Substitutions in a minibinder against a DsrH like protein

The target is a DsrH like protein from an unclassified Methanothrix, possibly a single domain of it.

Target sequence: MEQDRQLHSDAKGPRVDVFLLTKPPFSERARFCMRLISLSENAVLYLAGDGVYMLLEEALEDLPLNRIVACQEDLEARGVQAKDKTVVLVDFYERLVDDAMNEENKLYAF

Starting binder sequence: MKKNLSKEEKKKLIKKIARDLFKAILDFFDEYFKGPLFFYFNVSPEDLKLVLSELKDVSSESSSGNIKKNLYKMYKFGKSLRKLLLDFLKEFE

The predicted pose of the binder on its target:
């Protein structure tokens, strides 16, 4: 049967749900962020601040994420190495604003 | 030397300013805001019901009323922030 709980979208094409996380693993914000990602069909995760520590978590690999984007400055400041599949950006916030201001996209900031 | 910016240079500058403003807002809320979610864009009422339902599953019952009020505040804040950024970006196009 159809997916009754799928988020409704009018005649728009594919869109992404943008998830921005700034808090470390096991924080209330991180746990809630991961729960909402699990309910999304097209999720992109942006990691900044202490959120970049999520890249050390095995549970992140189990999430239905189209893409993971991490701030290079925040990775370097914390000594966290990005995995091969993580997009590391110097212009992180410029990309984030572009995605967030796209009227087809939803943004959740944690 | 004169400081006349082309349209493309103005767009780059405005994007940089929007980026810096967005980062400053995130830093402020990261420091002082206690809720689990501090703003969101383009989220429908149905989405908010789902968000609230998931928060009730992870939060104690004594805090659920405050969580709902905070979500509504963050909804209104998100709408205002998005409008501000859009107006700012369009004014320099």
């Amino acid at each position: 049967m159809e997916q009754d709980r799928q988020l409704h979208s009018d005649a728009k094409g594919p869109r992404v749900d943008v998830f921005l996380l700034t808090k470390p693993p096991f924080s209330e914000r991180a746990r809630f962020c991961m729960r909402l990602i699990s309910l999304s069909e097209n999720a992109v995760l942006y990691l900044a601040g202490d959120g970049v520590y999520m890249l050390l978590e095995e549970a992140l690999e189990d999430l239905p994420l189209n893409r993971i984007v991490a701030c290079q400055e925040d990775l370097e400041a914390r000594g966290v190495q990005a995995k091969d599949k993580t997009v590391v950006l110097v212009d992180f916030y410029e990309r984030l604003v572009d995605d967030a201001m796209n009227e087809e996209n939803k943004l959740y900031a944690f | 030397m004169k400081k006349n910016l082309s349209k493309e240079e103005k767009k780059k500058l405005i994007k940089k300013i929007a980026r810096d403003l967005f980062k400053a807002i995130l830093d402020f809320f990261d420091e002082y805001f206690k809720g689990p979610l501090f703003f969101y864009f383009n989220v429908s009422p149905e989405d908010l019901k789902l968000v609230l339902s998931e928060l009730k599953d992870v939060s104690s019952e004594s805090s659920s009323g405050n969580i709902k009020k905070n979500l509504y505040k963050m909804y209104k804040f998100g709408k205002s922030l998005r409008k501000l950024l859009l107006d700012f970006l369009k004014e320099f196009e």

All structures and outcomes here are expectations from computer modelling, not measurements, and real binding may differ.

The first step combines the binder substitutions F41P and L89F. Their predicted effect on binding, judged against the parent sequence, is a large reduction. In the parent, strand residue F41 packs on target A100 and L107 and pairs its backbone with L107, while L89 only grazes target M101. The variant cannot be placed reliably. Proline lacks a backbone NH and may disrupt strand pairing, though L89F could contribute. The parent changes only when a variant improves on it, so it stays.

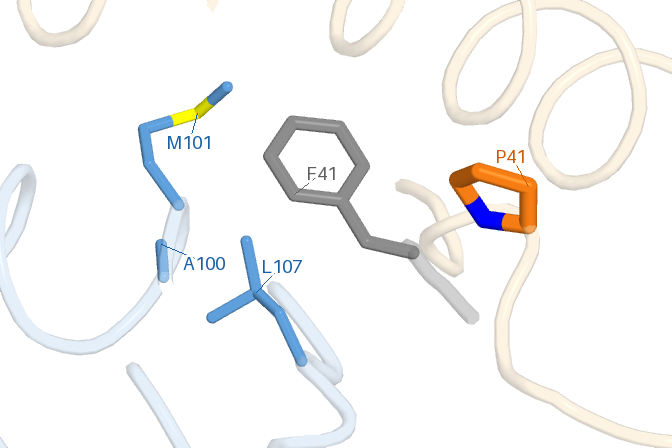
F41P, overlaid on the parent pose, by target A100, M101 and L107, with the old side chain gray, the new one orange and target residues blue. Dashes in these pictures mark polar contacts in a single prediction; only those that persist from model to model count as bonds in the text.

The F41Y and D47F variant is compared with the parent next. Its predicted binding is far worse, and its position is uncertain. Tyrosine brings a hydroxyl to a nonpolar contact, and phenylalanine cannot form D47's salt bridge with target K106. Either could be responsible.

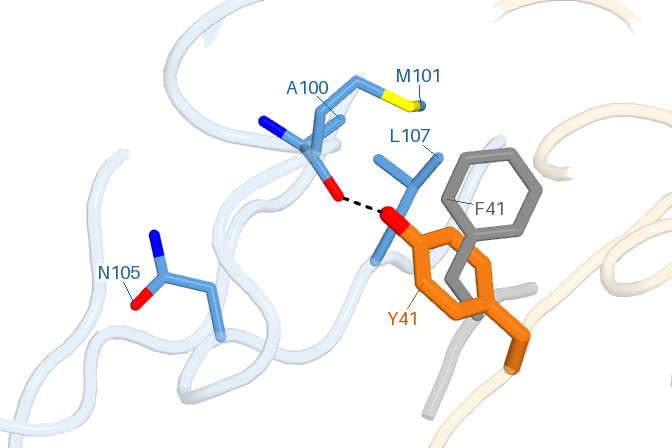
F41Y beside target A100, M101, N105 and L107.

D57E brings no gain and no loss in predicted binding. D57, in the second helix, forms a salt bridge with target R35, which the longer glutamate hardly reaches. That bridge may matter little, or a new hydrogen bond from binder N42 to the target E103 backbone may compensate. The parent stays.

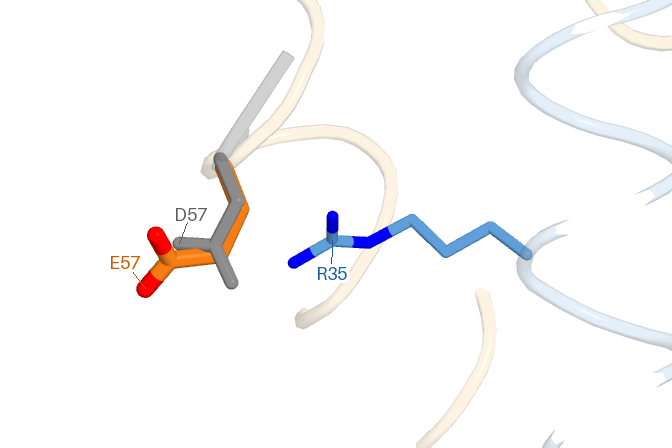
D57E beside target R35.

The computed effect of L37S with F38L is a large improvement. In the loop before the strand, serine keeps L37's contacts with target F32 and F110 but gives up Y108. L38, like F38, packs on target R29, A109 and F110 and pairs with the A109 backbone. Elsewhere, binder F22 reaches target L107, and binder N42 bonds to the target E103 backbone. Smaller side chains may let the binder settle better, but neither substitution is tested alone. This variant becomes the parent.

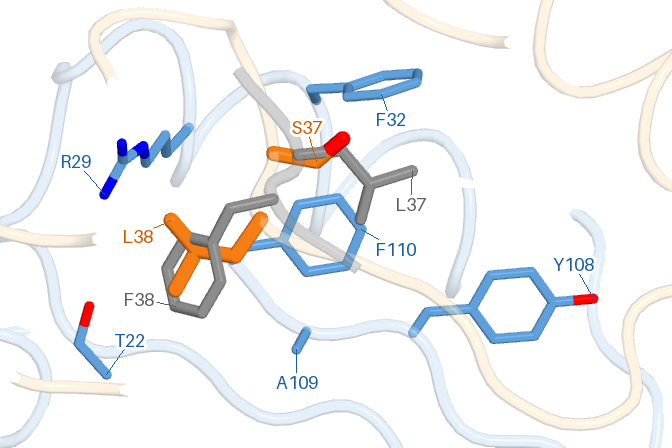
L37S and F38L among target R29, F32, Y108, A109 and F110.

L55K is the next comparison, and its modelled binding is worse. Like leucine, lysine in this second-helix position packs on target F32, and it adds a salt bridge with target E28. An exposed bridge may not repay the cost of putting a charge beside a hydrophobic patch.

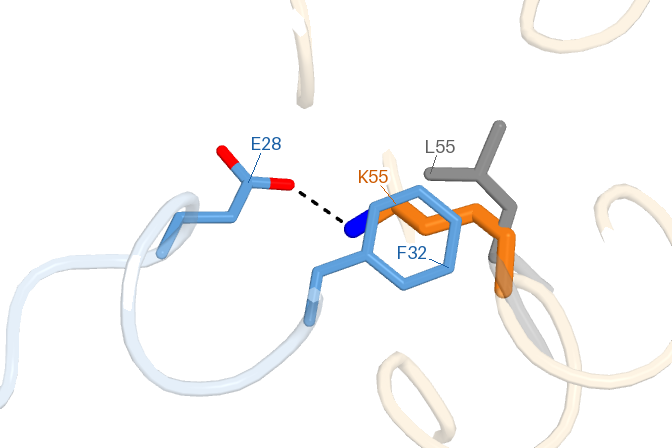
L55K beside target E28 and F32.

N42H with V58K is dropped, as it is expected to bind far more weakly. In the parent, loop residue N42 hydrogen bonds to the backbone of target E103 and N105, and V58 rests on target F32 and R35. No dependable complex emerges. Histidine may miss those bonds, or lysine may be repelled by R35.

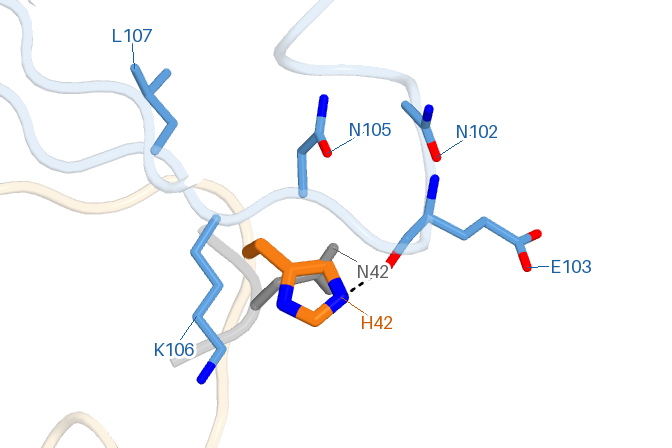
N42H near target E103, N105 and K106.

The predicted effect of L38A with F39M is a large reduction, with no clear binding arrangement. Both parent residues pair with the target A109 backbone, and F39 packs on target L107 and A109. Shrinking one side chain and replacing the other's ring with a flexible chain probably leaves the strand poorly supported.

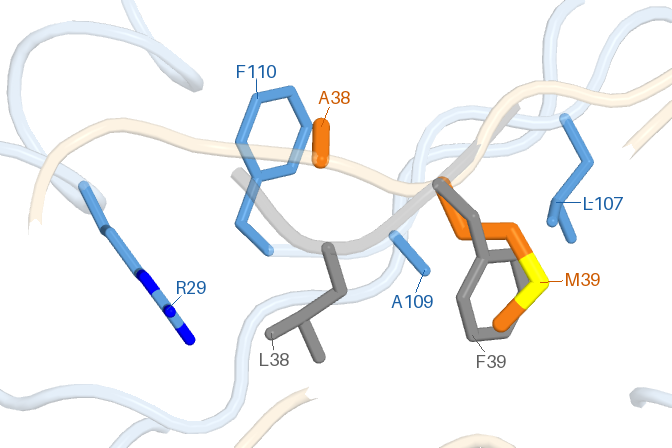
L38A and F39M by target R29, L107, A109 and F110.

F41I and D47Y are assessed together. Computed binding is far worse, and the pose is unreliable. Isoleucine is hydrophobic but may not cover target A100, M101 and L107 as F41 does, while tyrosine removes the charge that pairs with target K106. Their shares cannot be separated.

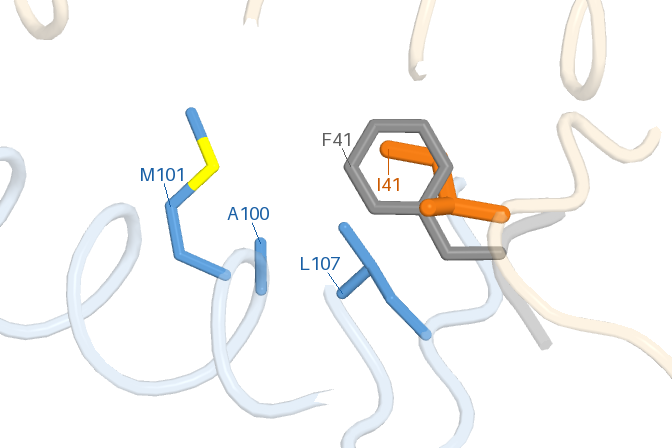
F41I beside target A100, M101 and L107.

D47Y with V51I is set aside, with far weaker binding predicted and no settled pose. Binder V51 packs on target F32 and L36, where an extra carbon might crowd. The bridge to target K106 is again impossible, which casts suspicion on aromatic residues at binder position 47, although none is tested alone.

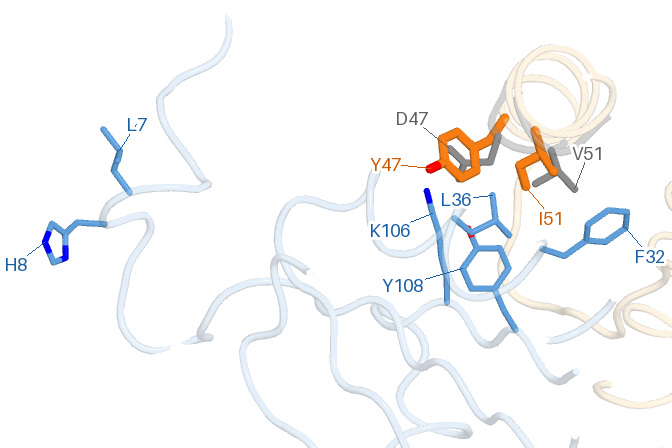
D47Y and V51I near target F32, L36, K106 and Y108.

The modelled effect of F39I is a reduction. Isoleucine preserves the backbone pairing with target A109 but loses the ring's packing on target L107 and A109, and binder L26 parts from target L20. Strand pairing alone seems insufficient without a side chain that fits.

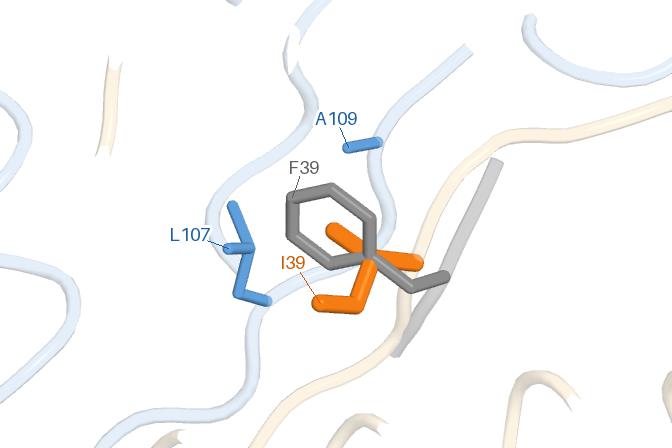
F39I beside target L107 and A109.

The F39W and R82V variant is weighed against the parent. Its predicted binding is far worse, with no trustworthy placement. Tryptophan may be too large for F39's place on target L107 and A109. Valine, in the third helix, also cannot make R82's side-chain hydrogen bond to the target M101 backbone, so the cause is ambiguous.

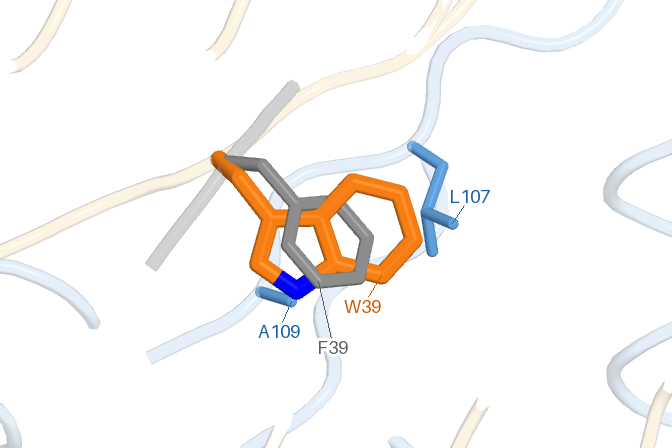
F39W beside target L107 and A109.

E54V is kept, since it is expected to bind better. E54, in the second helix, forms a salt bridge with target R35 and packs on L36 and L39. Valine gives up the bridge and L39 but packs on target F32, R35 and L36, while binder V51 gains target Y108. This patch appears to favor compact nonpolar packing over a charge pair. The variant is the new parent.

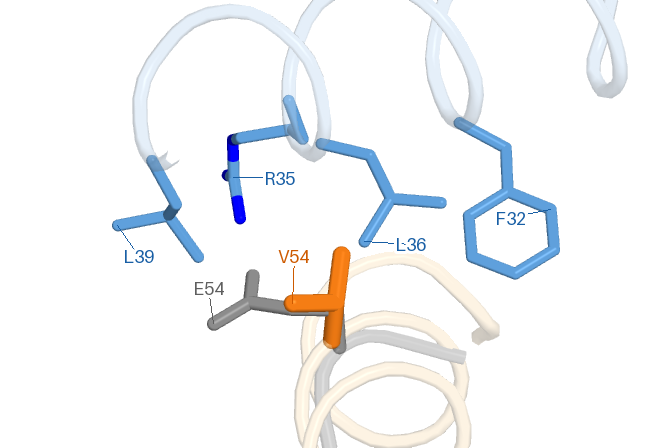
E54V among target F32, R35, L36 and L39.

The computed effect of R82A with L89K is a large reduction. R82 packs on target M101 and L89 grazes it, but neither replacement keeps a stable contact. Binder F39 also loses target L107, F41 loses M101, and N42 loses its bond to E103. The third helix may help seat the neighboring strand.

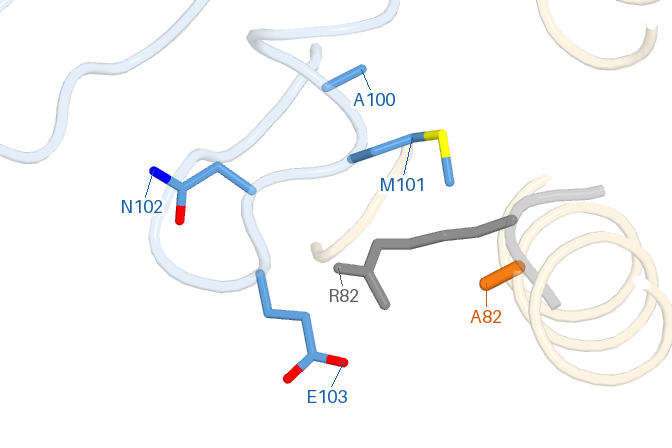
R82A near target M101, N102 and E103.

P36E is judged against the parent, and its predicted binding is far worse. P36 sits in the loop before the strand, against target E28 and F32, and the variant finds no convincing pose. Proline's rigidity may shape this loop, and repulsion from E28 could add to the loss.

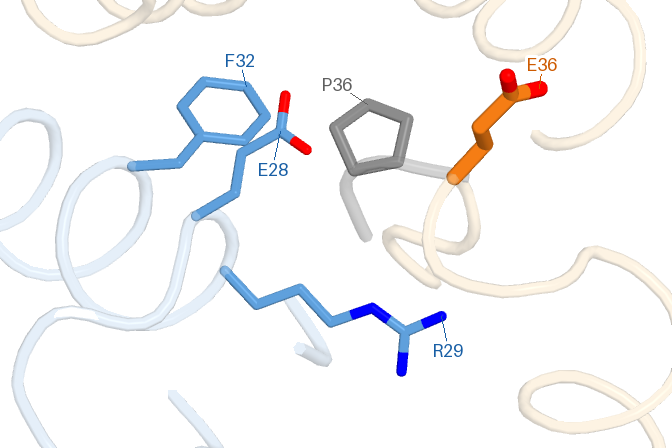
P36E, overlaid on the parent pose, by target E28, R29 and F32.

P36G with L89I is discarded, as far weaker binding is predicted and the placement is uncertain. Glycine is uncharged but, like glutamate, lacks the ring that stiffens the loop and rests on target F32. That fits a need for proline, though L89I, near target M101, may contribute.

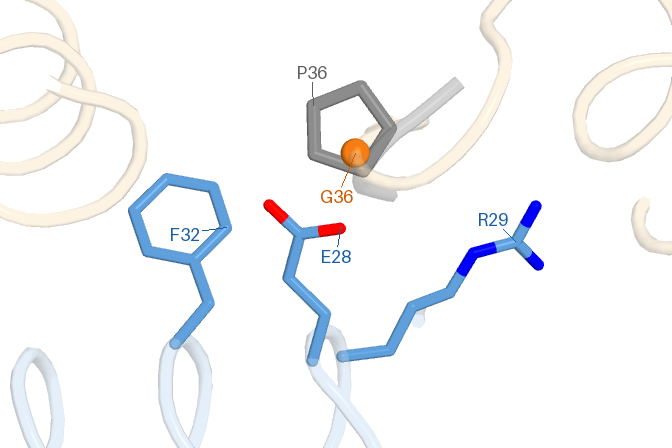
P36G by target E28, R29 and F32.

The modelled effect of F22R is a large reduction. F22, in the first helix, lies on target L96, V97 and L107, whereas arginine packs only on Y93. Binder K15 and R19 also lose their salt bridges with target D98 and E94, respectively. The hydrophobic patch probably cannot accept the charge, so the helix shifts.

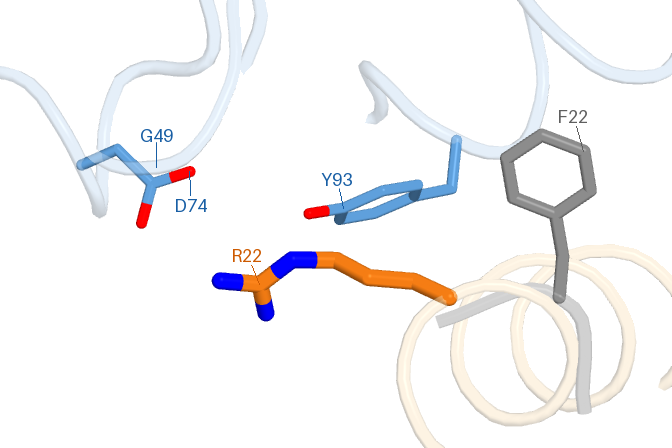
F22R, with the old binder overlaid on the new pose, near target G49, D74 and Y93.

The L38M and L50I variant is compared with the parent. Its predicted binding is better. Methionine keeps the packing on target A109 and F110 and the strand pairing, and trades target R29 for T22. I50 only brushes target L39, on which L50 packs. Binder D30 gains hydrogen bonds to target T22 and the target K23 backbone, and binder F29 gains a backbone hydrogen bond to target R29. Methionine's flexibility may ease this fit, but the credit could lie with either substitution. Both are kept.

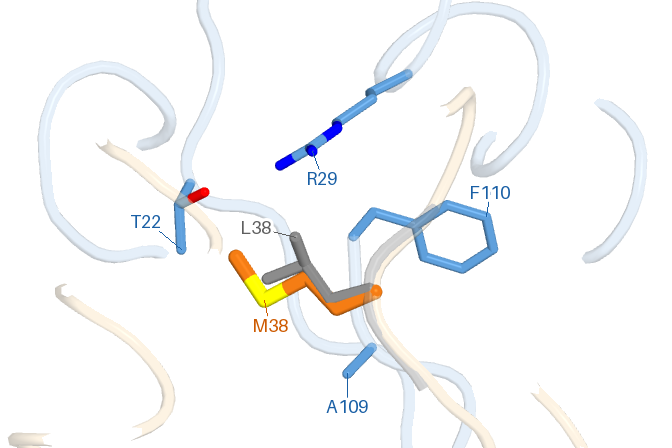
L38M among target T22, R29, A109 and F110.

This is the best design overall, predicted to bind far better than the start and with a confidently modelled interface. It carries L37S, F38M, L50I and E54V.

Final binder sequence: MKKNLSKEEKKKLIKKIARDLFKAILDFFDEYFKGPSMFYFNVSPEDLKIVLSVLKDVSSESSSGNIKKNLYKMYKFGKSLRKLLLDFLKEFE

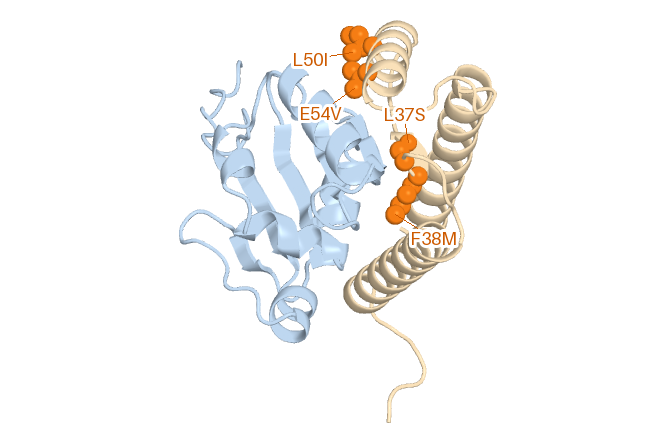
The final complex, with the target pale blue, the binder pale orange and side chains that differ from the start as orange spheres.

For this target, the predictions favor a binder strand paired with target L107 and A109, with phenylalanine at binder position 39 and, on evidence from paired substitutions only, at 41. Proline at 36 leads into that strand, and serine at 37 goes well with leucine or methionine at 38. Binder F22 covers target L96, V97 and L107, while nonpolar residues at 51, 54, 55 and 58 cover the patch around target F32.

The favored designs also retain binder N42 against the target backbone, D47 against target K106, and R82 against target M101, although none is tested alone. The predictions argue against charges at binder positions 22, 36, 54 and 55, even where a salt bridge forms, and against any of the tested replacements for P36, F39 and F41.